The target is a DUF6907 domain-containing protein from Streptomyces.

Target sequence: MTIIDRLPQIASDAPVPYTVTDAGNRAADLPAIQPGYRLVPALIGTRSAHQLAYIECANWCTEDHTEYPYMLDDIAHQGDEAHVSVPSFDNAFGVAHCLNARLYSDPASSDPRMRAAHILADDDTPLQAHLTEEMADQLADDFAAFAAHLRRLARSARLANQTAGGAE

Starting binder sequence: MAMEIVGESSKGRLQVLRIELEPLADGRLAARVTLNDRSVEAVSDPEGIARAVIPTDGHRLFFPLTDADLDEIERRQ

A model of the two together, with the target as the first chain:
Amino acid sequence: MTIIDRLPQIASDAPVPYTVTDAGNRAADLPAIQPGYRLVPALIGTRSAHQLAYIECANWCTEDHTEYPYMLDDIAHQGDEAHVSVPSFDNAFGVAHCLNARLYSDPASSDPRMRAAHILADDDTPLQAHLTEEMADQLADDFAAFAAHLRRLARSARLANQTAGGAE
Amino acid sequence: MAMEIVGESSKGRLQVLRIELEPLADGRLAARVTLNDRSVEAVSDPEGIARAVIPTDGHRLFFPLTDADLDEIERRQ
């Protein structure tokens, strides 16, 4: 498919009022891509009116930017999701909560922290947390401490049940 | 030849993408690609399509390319 197939027919009766520049060899004239990025196709626009174009996409991004059209300001990058499920024996699905995390960036954001690669963490609600790498490291330390405490709670529960289990 | 795509982003910004093409005497196409108030002008080679790069607030937008340009993009990936 060529760009001509994606563009409307040229209006034939009026000269274009702009100056044409000599672009030279097209392959040799491709601009340098940002380090850590690759050119990928994307659909720009709405479901009813969109155009294929190419954007710089972070190498860690796993989104297919052609699966659904977005206005350019709405295109964001995200990586594969990691998750932790919180089980519950009294929940019909066996899981009470799920915490998710992935790399994220929103290049069109007015906030430079949102434009930079960072960590997006959320649960099954619309609440989201945006973490710097330093915040994620601190959260990881807190999770390690929390995990150790969970093991102590499990040991305490076993001991309590063993004491009561002489009567179970 | 002119094409226009209009939409409002989730950030509340109106975006208007306009593409205008003019055939040149040598068979090339002259293109003017406009996103809102920012424009670039480019000329396709005789075998292909106008190449345009529009800097925006967050993305550089690369317009479609000849088969040779697409091969080069694949080579760079």

All structures and binding outcomes described here are computed predictions, not measurements.

In the presence of the binder substitutions K11R and Q15K, predicted binding appears diminished relative to the starting design, which remains the baseline. In its loop, R11 adds a salt bridge to target D74 but stops touching target A108. On strand 2, K15 exchanges glutamine's hydrogen bonds with target L72 and D73 for a salt bridge to D73 and contact with target M71. The new charge pairs may not repay these losses, although neither substitution is tested alone.

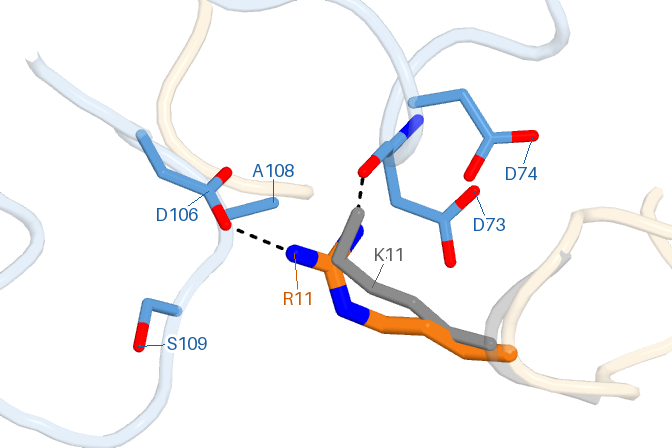
K11R near target D73, D74, D106 and A108, with the old binder laid onto the new pose, the old side chain gray, the new one orange and target residues blue. Only one of the repeated predictions is pictured each time, with dashes for its possible hydrogen bonds; the text counts only contacts that most of the models share.

The D69E mutant is compared with the baseline, and its modelled binding is judged about equivalent. D69, on the binder's helix, has no lasting partner, whereas the longer glutamate reaches target A27. This small contact seems to add little, and D69 is kept.

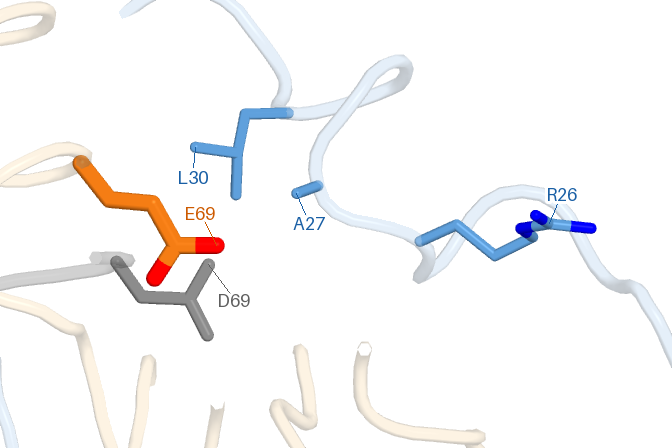
D69E beside target R26, A27 and L30.

Q15M with G58A versus the baseline gives the mutant the advantage in predicted binding. M15 gives up glutamine's hydrogen bonds and settles against target I44, M71 and L72, a nonpolar patch suited to its flexible, hydrophobic side chain. In a binder loop, A58 rests against target P107 and A108, which glycine only grazes. Either change could explain the gain, and both enter the baseline.

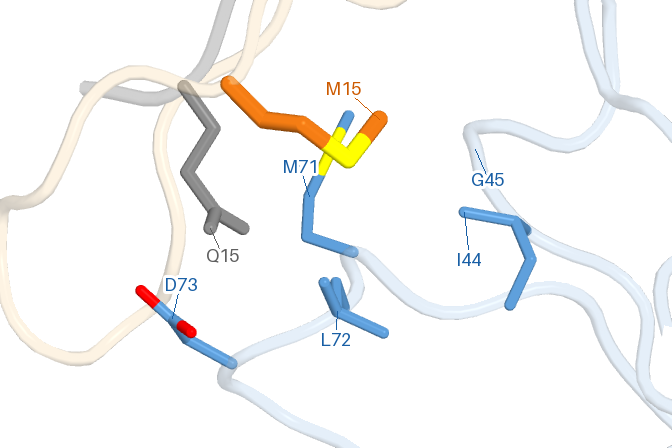
Q15M with target I44, M71, L72 and D73.

R32Q with A42I is predicted to weaken binding greatly. Neither original residue, on binder strands 3 and 4, holds a consistent target contact, and the mutant cannot be placed reliably on the target. The contacts therefore offer no explanation, and the baseline stands.

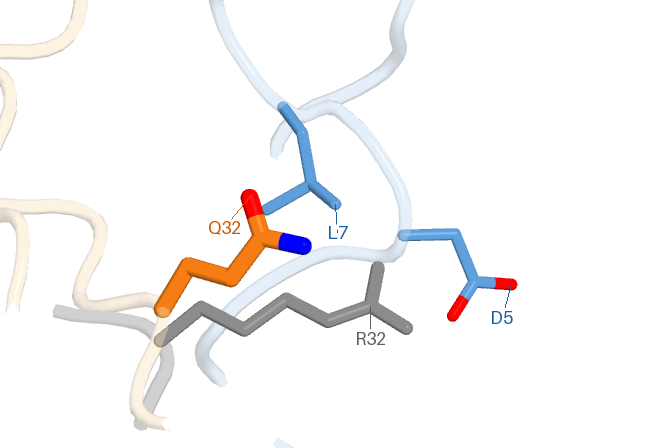
R32Q near target D5 and L7, with the mutant laid onto the earlier design's pose.

With K11L and A50S present, modelled binding appears sharply diminished. In the baseline, K11 forms salt bridges with target D74 and D106 and a hydrogen bond to the backbone of target D73, none of which a leucine side chain can make. Binder A50, on strand 5, has no regular partner. Loss of the charge is a plausible cause, but the mutant's placement is too uncertain to show it. Both substitutions are discarded.

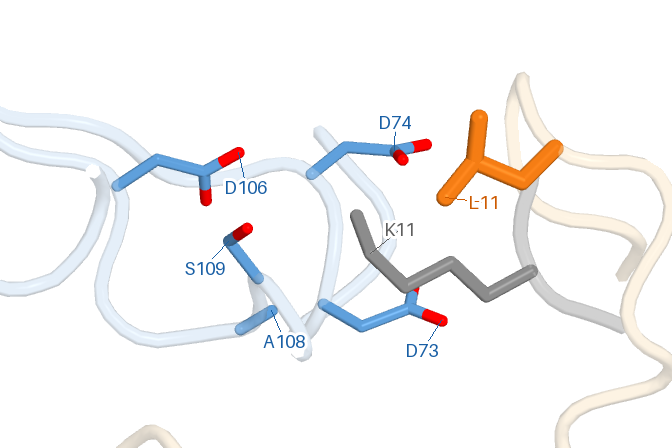
K11L among target D73, D74, D106 and A108.

A mutant pairing K11L with R76H is assessed against the baseline, and its predicted binding is judged far worse. L11 loses the lysine's polar contacts and merely brushes target D74 and A108, while H76 on the helix loses arginine's contact with target L30. Neither is retained. K11L is never isolated, but its presence in two large losses suggests that this acidic part of the target favors a positive partner.

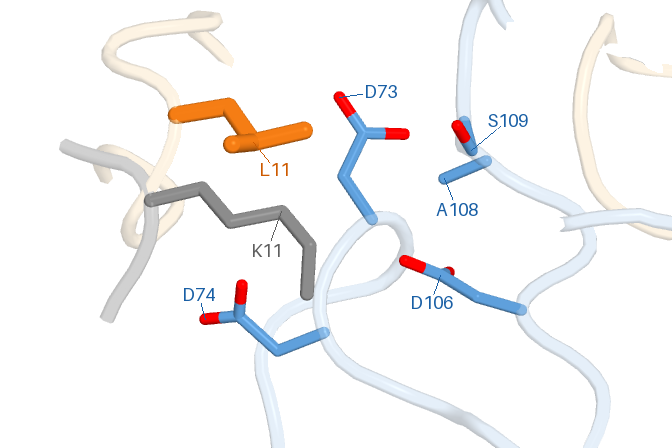
K11L beside target D73, D74, D106, A108 and S109.

For L35I with F62Y versus the baseline, the predicted binding advantage goes to the mutant, which becomes the new baseline. On strand 6, Y62 preserves the backbone hydrogen bond with target Y54 and the packing against target P31, L39 and Y54. It loses contact with target L30 and I33 but now hydrogen bonds to target E56. Binder residue 35 only skims target L72 in either form. A hydroxyl meeting a carboxylate is thus the likelier source of the gain, though the pairing leaves this unproven.

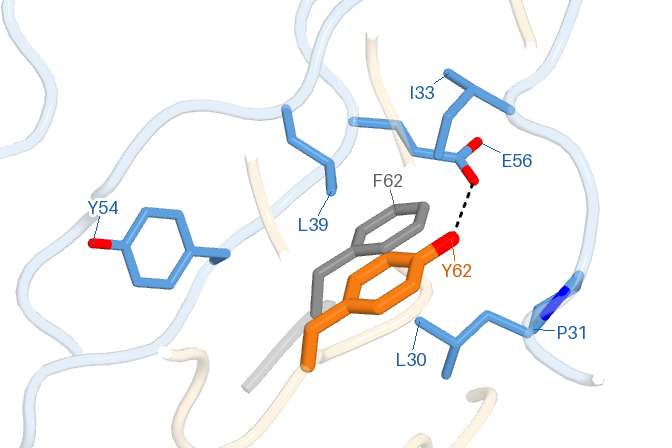
F62Y with target P31, L39, Y54 and E56.

L61M weakens predicted binding. The strand 6 leucine lies against target L72, and methionine keeps that contact while also reaching target I44. The added contact does not explain the decline, which may reflect the cost of ordering a more flexible, unbranched side chain. L61 stays.

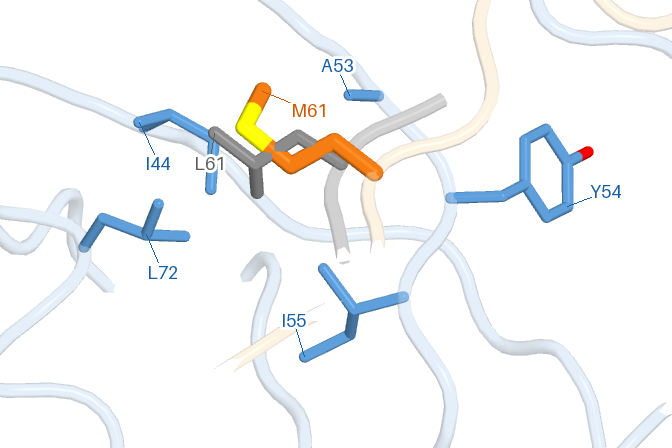
L61M near target I44, I55 and L72.

In the presence of E22Q and A50E, computed binding appears greatly diminished, and the baseline is unchanged. Neither binder position, on strands 2 and 5, engages the target consistently before or after. The binder shifts on the target, but the contacts do not account for the loss.

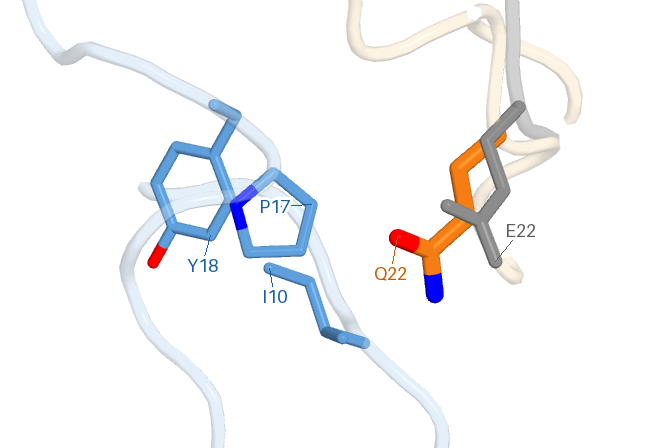
E22Q with target I10, P17 and Y18.

The mutant carrying V43L and L61V is set against the baseline, and its predicted binding is judged roughly equal. V61 still touches target L72, suggesting that a smaller branched side chain can serve here. On strand 4, L43 loses valine's backbone hydrogen bond to target N25 and only grazes target P17. Binder I35 and H59 gain contacts with target L72, so gains and losses may cancel. Neither substitution is adopted.

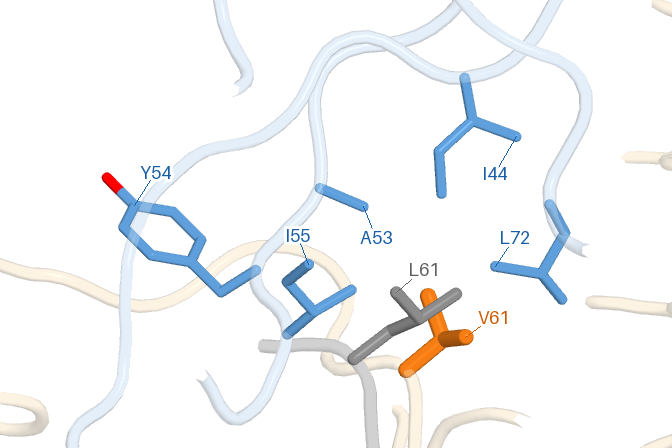
L61V near target I44, I55 and L72.

A58I versus the baseline gives the baseline a large advantage in predicted binding, and alanine is kept. Isoleucine maintains the contacts with target P107 and A108 and extends to target D73. Its bulk may crowd the loop or press nonpolar surface against a carboxylate that prefers polar partners.

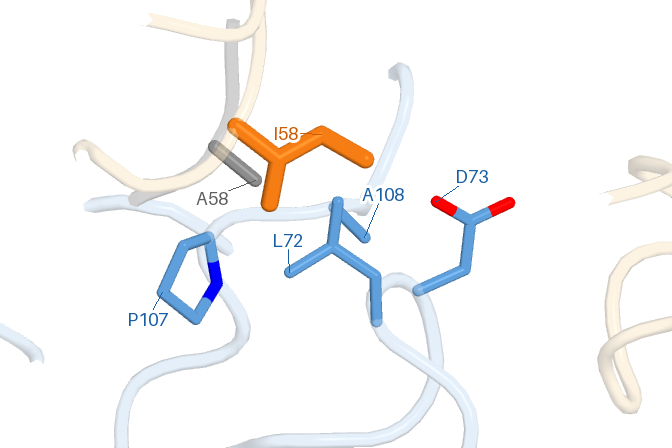
A58I among target L72, D73, P107 and A108.

H59N is predicted to weaken binding severely. The loop histidine nestles against target L72, I75 and P107 and hydrogen bonds to the I75 backbone. Asparagine replaces all of this with a hydrogen bond to the backbone of target E56. The smaller amide apparently cannot fill the space the ring occupies, and H59 remains.

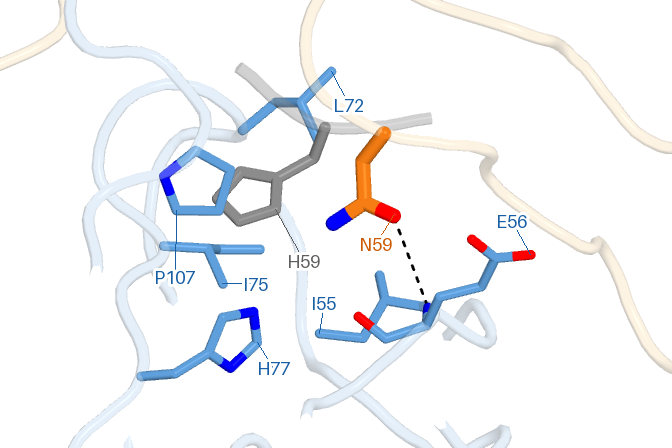
H59N with target E56, L72, I75 and P107.

With L17S and A68S present, predicted binding appears much diminished. On strand 2, leucine's packing against target Q51 gives way to a serine hydrogen bond with the same residue. Helix position 68 has no persistent target contact in either form. Lost packing is a reasonable explanation, although an effect of A68S cannot be excluded. Both are dropped.

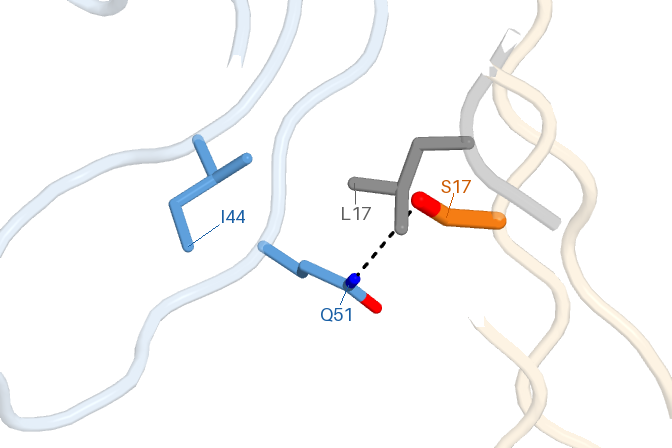
L17S beside target I44 and Q51.

The mutant with I5V and V40I is compared with the baseline, and its modelled binding is judged worse. On strand 1, I5 spans target A49, H50 and Q51, while the shorter valine no longer reaches Q51. Binder residue 40 has no stable partner before or after. Reduced coverage of target Q51 may again be responsible, and the baseline holds.

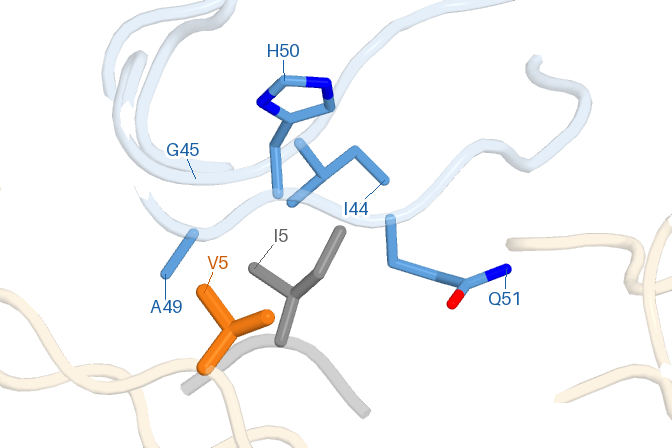
I5V alongside target A49, H50 and Q51.

P46E versus the baseline favors the mutant in predicted binding, and the substitution is carried forward. Neither proline nor glutamate at this loop position makes a sustained target contact. As the pose adjusts, binder S9 meets target D73 and binder Y62 meets target Y18, while binder M3 leaves target Q51. The benefit is presumably indirect, and the contacts do not establish its cause.

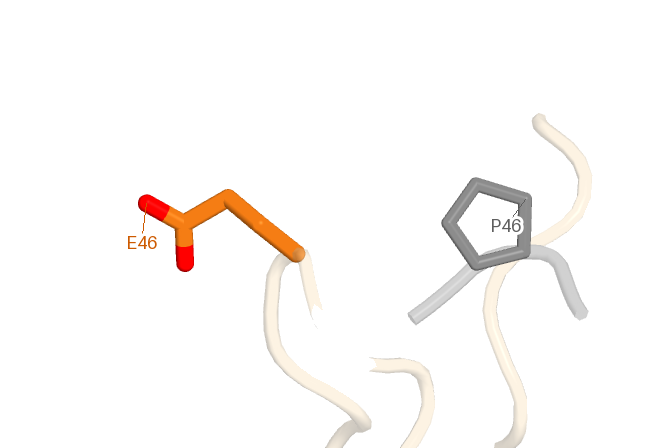
P46E with the old binder laid onto the new pose and no target residue close enough to be drawn.

H59R greatly weakens predicted binding. Arginine still touches target L72 and P107, and it adds a hydrogen bond to the L72 backbone and a salt bridge to target D73. However, it loses both the packing and the hydrogen bond with target I75. Elsewhere, binder A58 parts from target A108, and binder Y62 loses its contact with target Y18 and its hydrogen bond to target E56. Since asparagine also gives up target I75, histidine's fit there seems important, and H59 is retained.

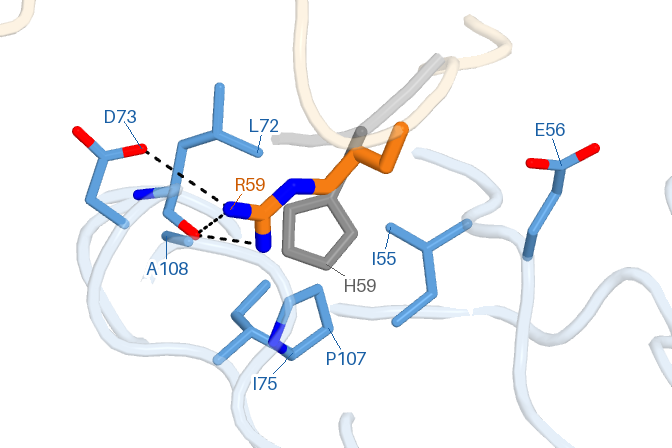
H59R among target L72, D73, I75 and P107.

The best design carries Q15M, L35I, P46E, G58A and F62Y. It is predicted to bind far better than the starting design, and its interface is modelled with confidence.

Final binder sequence: MAMEIVGESSKGRLMVLRIELEPLADGRLAARVTINDRSVEAVSDEEGIARAVIPTDAHRLYFPLTDADLDEIERRQ

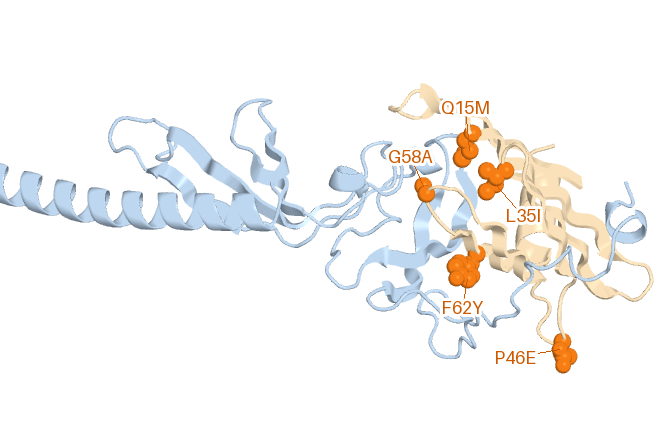
The whole final complex, with the target pale blue, the binder pale orange and side chains that differ from the start shown as orange spheres.

The predictions favor a binder that covers the nonpolar surface around target L72 with closely fitting side chains. These are methionine at binder position 15, a small residue such as alanine at 58, histidine at 59 to engage target I75, and a branched aliphatic residue at 61. At the target's acidic D73, D74 and D106, they favor polar and positive partners, supplied by binder S10, K11 and R13. Along strand 6, binder Y62 pairs with the backbone of target Y54 and joins binder R60 in engaging target E56. Near target Q51, sizeable hydrophobic residues such as binder I5 and L17 appear preferable, and away from the interface glutamate is favored over proline at binder position 46.

The predictions disfavor replacing binder H59 with asparagine or arginine, enlarging A58 to isoleucine, or placing methionine at 61. With less certainty, because the substitutions come in pairs, they also disfavor removing the charge at binder position 11 or shortening the side chains at 5 and 17. On this target, a new salt bridge or hydrogen bond is not expected to help if it costs well-fitted packing.